Our target was an RNase NYN domain-containing protein from Paracoccaceae, possibly a single domain of it: MLVWGLLEAARRRGRAKSWVVLDGSNVMHWRDNSPRLETLREVIAACRKLGFETGVVFDANAGYKLFDRYVDDAEFARLLRLPVAQVLVVARGEPADPIILSAARDQGARIVTNDRYLDWHARFPEAAAPGHLIRGGYRAGALWLAPRE

We started from this 92-residue minibinder: EEELREFLLRLYSRIIQRLYRYFRRNPEDEEDPGLRIVIEFALANFAKFRKEGASIRRLRRQFDNFAEYLEDNFPPEDRDYLREVFEEFFER

Predicted structure:
Amino acid sequence: MLVWGLLEAARRRGRAKSWVVLDGSNVMHWRDNSPRLETLREVIAACRKLGFETGVVFDANAGYKLFDRYVDDAEFARLLRLPVAQVLVVARGEPADPIILSAARDQGARIVTNDRYLDWHARFPEAAAPGHLIRGGYRAGALWLAPRE
Amino acid sequence: EEELREFLLRLYSRIIQRLYRYFRRNPEDEEDPGLRIVIEFALANFAKFRKEGASIRRLRRQFDNFAEYLEDNFPPEDRDYLREVFEEFFER
């Protein structure tokens, strides 16, 4: 019963919104190759303008790079104005890539990142598929996003 | 307390793993990428909490945040269903 009820709720939700997964530790460096919280905010806003909600994943060092201290999921969620359920800081010593790739698997969501995930293609062949990864950066101070071909 | 901490970890784990198994059972039938993302993040947090030995306060906060998200994003009738699952795990 529980499983059926949640499947029905998931089906109703799938009709309403599209989603992407942001590789937060990658995206935060897009502007001038420098870690910035504002870059994350700008990319989230750009995704929303395109009709996408976001789940954001950080490695455990992201807070150190941005603020010289550990920052957890709840604090990143507050800083990014996202529900905490949509933000993950992976455990210390664990890679973020397999969680990002697993969360975006199948036909569900695409990944916003400049990482190609080359080491993971055997397990996640979709990472090499056209359009699964969405690249981006800044040109003349303006953010751009584009599917990786 | 340690017993409450262990109980919350078991409950959180069982609910999340049951949902995960259900949505991964037929990958081509998965229709809500948002719910899949949230479930995947919840499973990763469970593994993190076990590895790090999370405090009871942190476990309760994570459980409350997950429950709040479900309430905000599911119709009221689905909340009764989720409450039934929680009560089932409380009875064990």

The site combined a hydrophobic patch, around target W19, V21, V57 and L88, with a polar rim including D73, E94, D106 and Q107. The binder laid its second helix across it, with I37 and F41 on the patch and K48 and K51 reaching acidic residues. Nothing was measured in a lab: every structure and outcome was computed, each judged by the predicted interface.

For the first trial, G34->R, predicted binding was far lower than for the starting design. Binder G34 sat in the loop before the second helix, just brushing target W19. With arginine there, no reliable pose emerged, so the loop may have needed glycine's small size or backbone freedom.

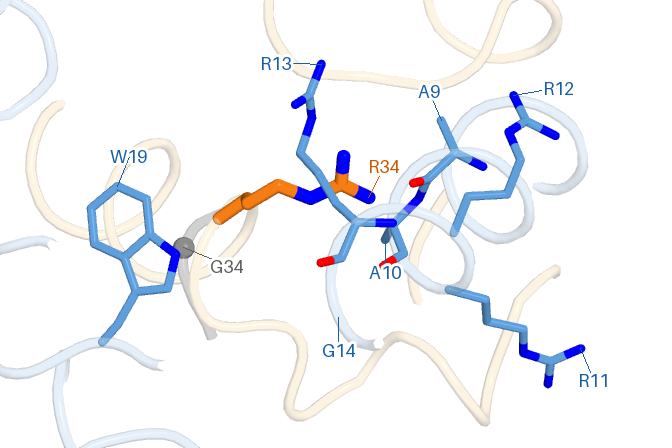
G34->R laid onto the earlier pose near target R11, R12, R13 and W19, with the old side chain gray, the new one orange and the target blue. Here and below, any dashes link polar atoms that lie close in one sampled model; the text goes by what most predictions agree on, which may be fewer bonds.

Now, when it came to G34->I, predicted binding got much worse. Again the light touch on target W19 gave way to an uncertain pose. Isoleucine is uncharged, which suggested that bulk or lost flexibility, more than charge, was the shared problem.

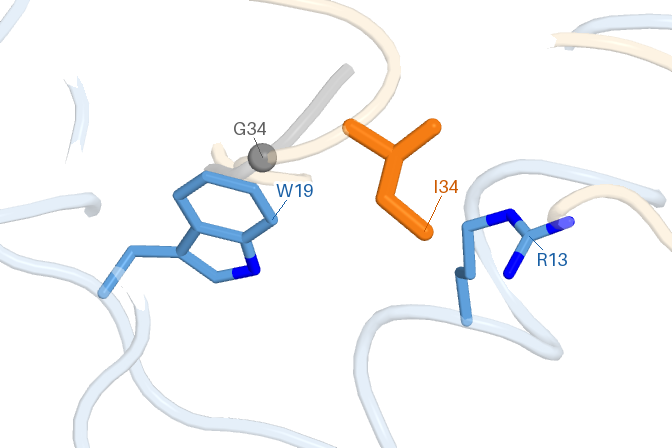
G34->I laid onto the earlier pose, beside target R13 and W19.

P33->R probably made a better binder, going by the prediction. The loop proline had rested against target W19 and G108. Arginine kept both, reached Q107 and A109, and hydrogen-bonded to the backbone of Q107 and G108, as a long hydrogen-bond donor can. The pose shifted, bringing binder R36 onto Q107 and taking I37 off target V21. This became the current lead.

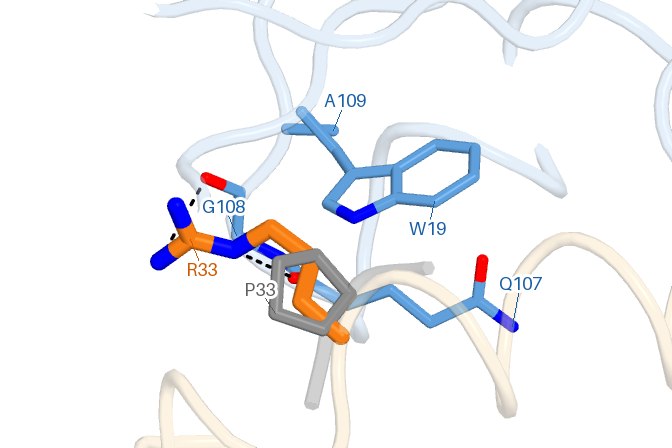
P33->R with target W19, Q107, G108 and A109.

For F74->Y, modelled binding was far lower, and we kept the current lead. Neither ring at this binder loop position held a steady target contact. Yet the pose moved, and binder R24 lost a salt bridge to target D106, while R33 left G108 and E52 left A91. The added hydroxyl may have disturbed the binder's own packing.

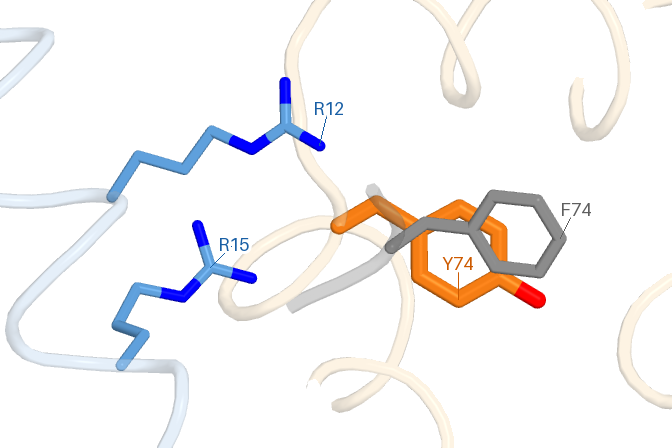
F74->Y near target R12 and R15.

When it came to E40->K, predicted binding got better. On the second helix, the glutamate had hydrogen-bonded to target S102 and lain against A103. Lysine packed against both and formed a salt bridge with D106. Swapping a like charge for an opposite one near that aspartate plausibly outweighed the lost hydrogen bonds, to S102 and from binder R36 to Q107. K40 joined the current lead.

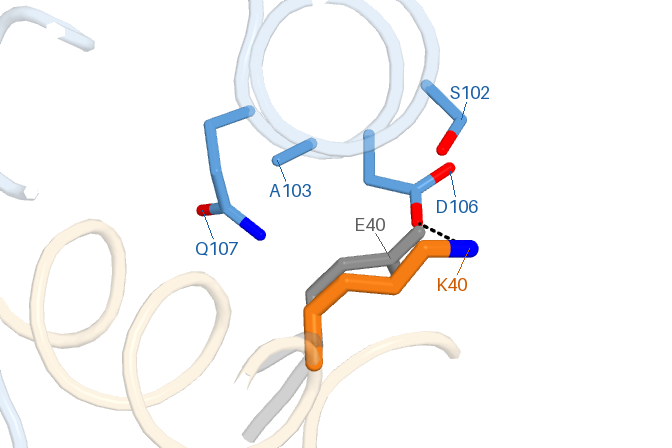
E40->K with target S102, A103, D106 and Q107.

The pair V38->T + A44->T was predicted to make a much poorer binder, and was dropped. Both second-helix positions kept their neighbours and added others: T38 touched target Q86 as well as A85, and T44 touched I99 as well as L88. The contacts thus offered no clear explanation. Threonine puts a hydroxyl against a largely nonpolar surface and is a weak helix former, but we could not separate the two substitutions.

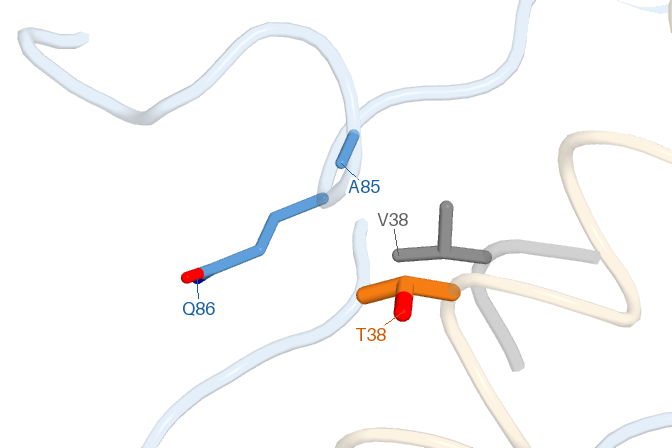
V38->T beside target A85 and Q86.

For N45->R, computed binding was higher. The asparagine, also on the second helix, had only grazed target D73, V87 and L88. Arginine was long enough to form a salt bridge with D73 and hydrogen-bond to the backbone of V84 and V87. That likely more than repaid binder E52's lost bond to the target R92 backbone, and we carried R45 forward.

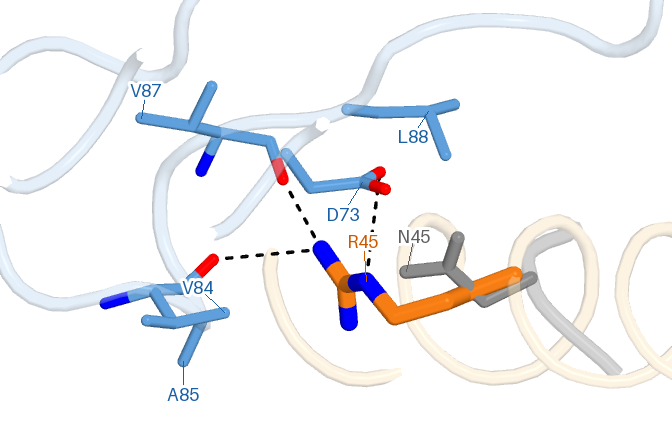
N45->R with target D73, V84, A85, V87 and L88.

With R24->Y + D72->E, predicted binding improved, and both entered the current lead. These binder positions, in the first and third helices, had no steady target contact before or after. Elsewhere, binder R36 settled against target D106 and regained its backbone bond to Q107, while I37 returned to V21. The effect looked indirect, and neither substitution could be credited alone.

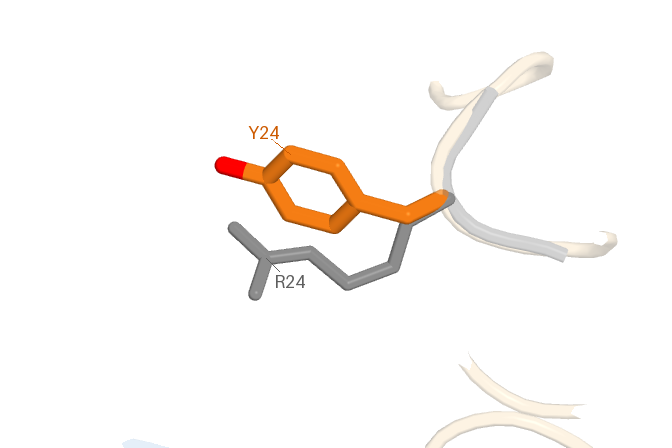
R24->Y, with no target residue close enough to draw.

N73->D probably gave a far worse binder, according to the prediction. The binder's third-helix asparagine had hydrogen-bonded to target K17. You might expect aspartate to pair with that lysine, but it made no steady contact. The pose shifted, R36 left target D106 and I37 left V21. The new charge may have unsettled the end of the helix, and we retained asparagine.

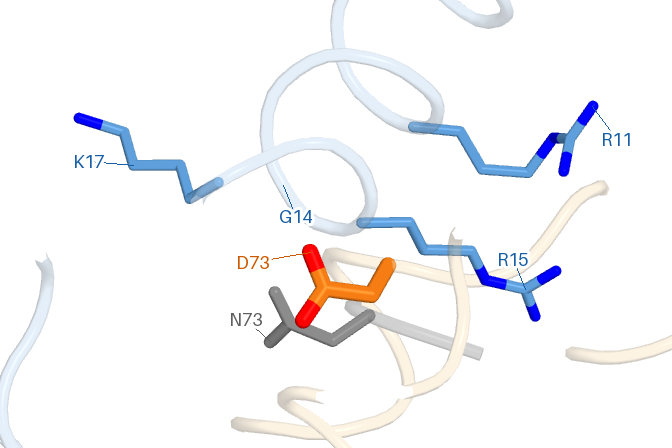
N73->D near target R11, G14, R15 and K17.

For D29->V, expected binding was higher, giving a new current lead. Neither residue steadily touched the target, but nearby binder residues took hold: E31 hydrogen-bonded to target Q107, and the backbones of D32 and L35 bonded to W19 and Q107 respectively. Removing a charge from this acidic loop may have let it settle differently. The gain came despite looser contact with target D106 and the loss of binder N73's bond to K17.

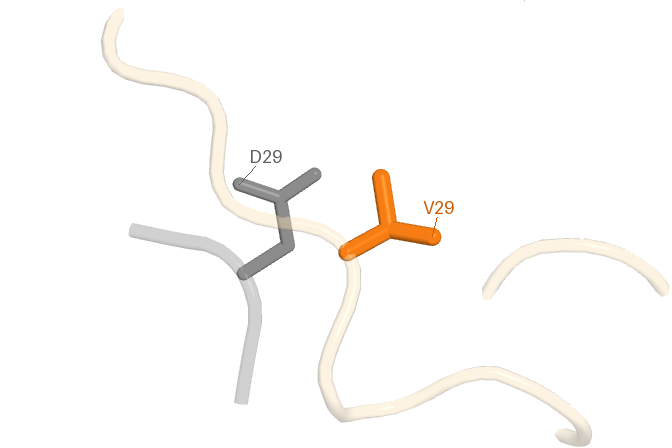
D29->V, with no target residue within drawing range.

Now, when it came to L70->A, modelled binding got worse, so leucine stayed. This third-helix binder position made no steady target contact in either form, yet L35 lost its backbone bond to target Q107. The larger side chain may have supported the fold that held the interface in place.

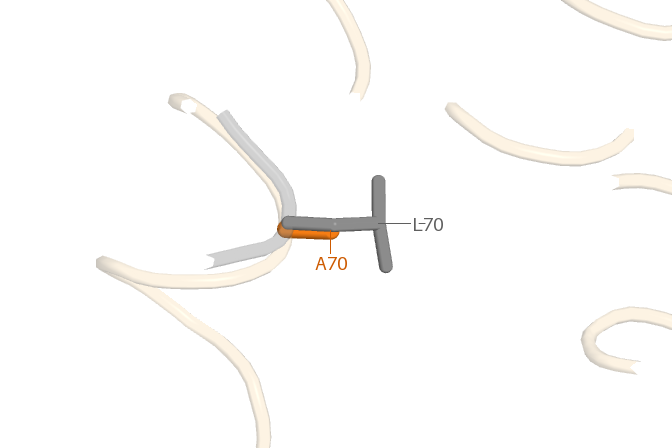
L70->A, with no target residue near enough to show.

G34->R, tried again on the current lead, was predicted to make a worse binder. Glycine had skimmed target W19 and Q107, whereas R34 hydrogen-bonded to W19 through its backbone. Binder R36 and K40 regained contacts with D106, but the bonds from E31, D32 and L35 disappeared. The penalty was milder than before, though it again suggested a loop shape that favored glycine, which we kept.

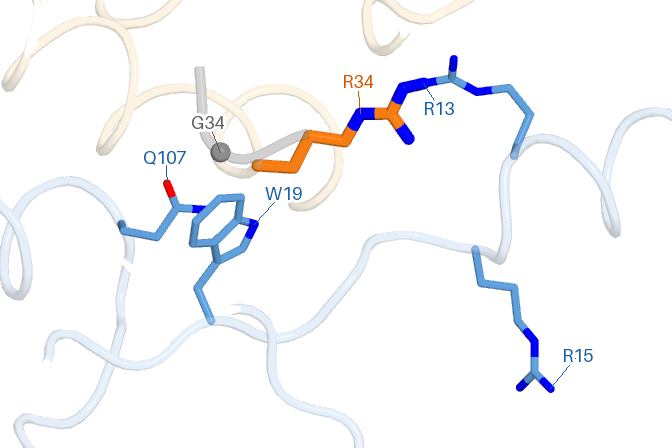
G34->R with target R13, R15, W19 and Q107.

For K48->R, predicted binding was about steady. Both side chains reached from the second helix to form a salt bridge with target D73, bond to the V89 backbone and lie against A91. Binder R45 packed onto D73, while E52 lost its hold on A91 and R92. Either long, positive residue seemed to serve, and the current lead kept lysine.

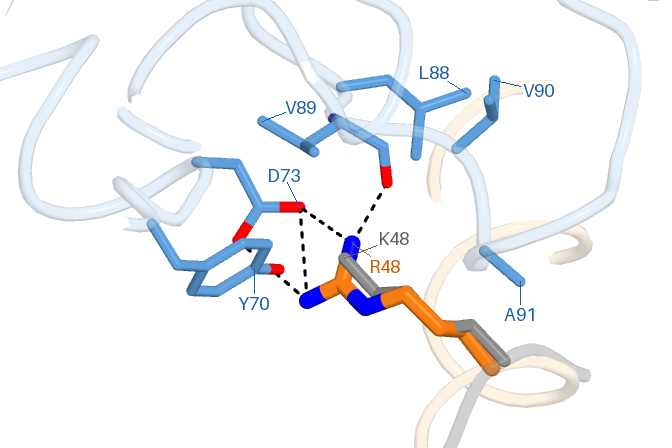
K48->R with target D73, V89, V90 and A91.

When it came to I37->L + P75->L, predicted binding got worse, and neither was adopted. Binder I37 had nestled against target W19, V21, A103 and Q107. Leucine kept Q107, including the backbone bond, but traded the rest for G55. Loop position 75 had no steady target contact either way. Binder Y20 and E30 found new partners, but E31 and L35 lost their bonds to Q107, and F41 left I99. This trial alone could not assign the blame.

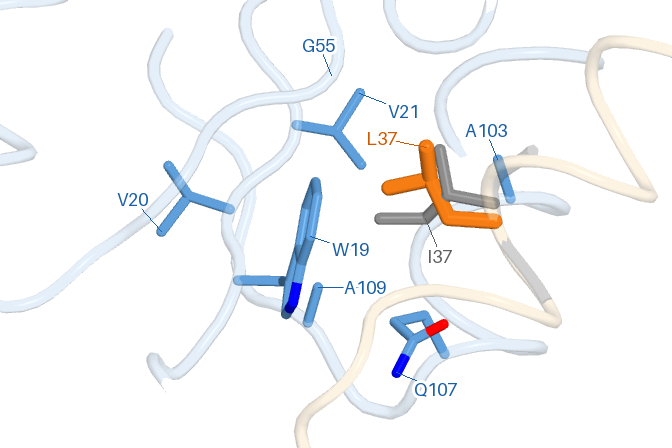
I37->L with target W19, V21, G55, A103 and Q107.

I37->L by itself was probably neutral for predicted binding, so isoleucine stayed. Leucine made the same trade toward target G55 and F41 again left I99, but the E31 and L35 bonds survived, and K40 gained a hydrogen bond to S102. The preceding decline therefore seemed to come from P75->L, alone or in combination, perhaps through the loss of proline's rigidity.

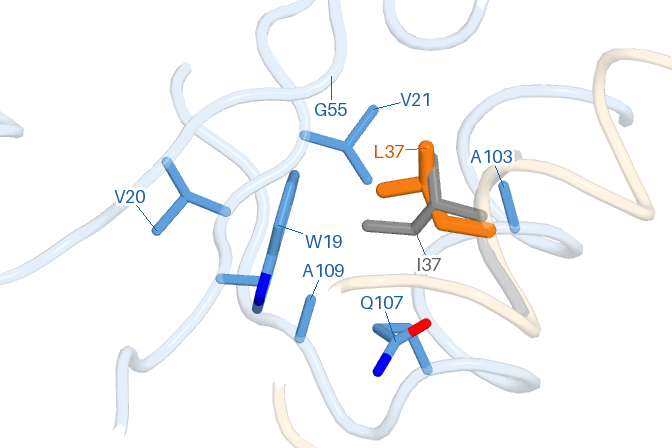
I37->L alone, among target W19, V21, G55, A103 and Q107.

The best design overall carried R24->Y + D29->V + P33->R + E40->K + N45->R + D72->E. Its modelled interface was confident, and it was predicted to bind far better than the start: EEELREFLLRLYSRIIQRLYRYFYRNPEVEEDRGLRIVIKFALARFAKFRKEGASIRRLRRQFDNFAEYLEENFPPEDRDYLREVFEEFFER

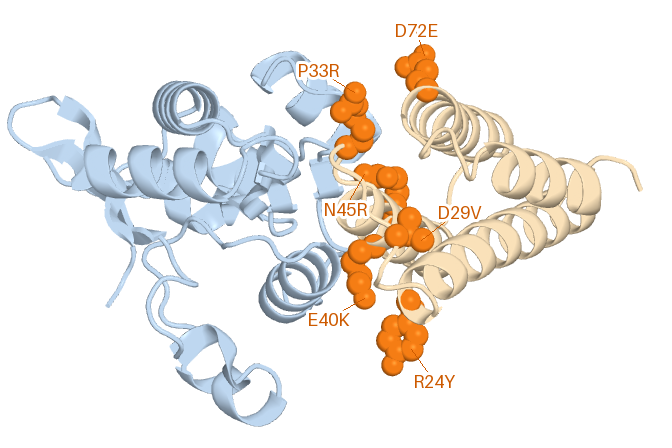
The final complex, with the target pale blue, the binder pale orange and side chains that differ from the start as orange spheres.

So what did this target want? The predictions favored a helix with a hydrophobic centre and charged flanks. Binder F41, never varied, lay across target G55 to V57, Q86 to L88 and I99, with Y69 nearby on P83, A85 and Q86. Position 37 accepted isoleucine or leucine, and small nonpolar V38 and A44 fared better than a pair of threonines. Long, positive side chains suited the acidic rim: K40 for target D106, R45 and either lysine or arginine at 48 for D73, and K51 for E94.

The predictions also favored a loop able to hydrogen-bond to target W19 and Q107, with valine at 29 and glycine at 34. Arginine at 33 helped when introduced, although it was no longer among the final contacts. What they argued against was bulk at binder position 34, alanine at 70, aspartate at 73, tyrosine at 74 and possibly leucine at 75, a reminder that residues with little or no target contact could still shape the modelled interface.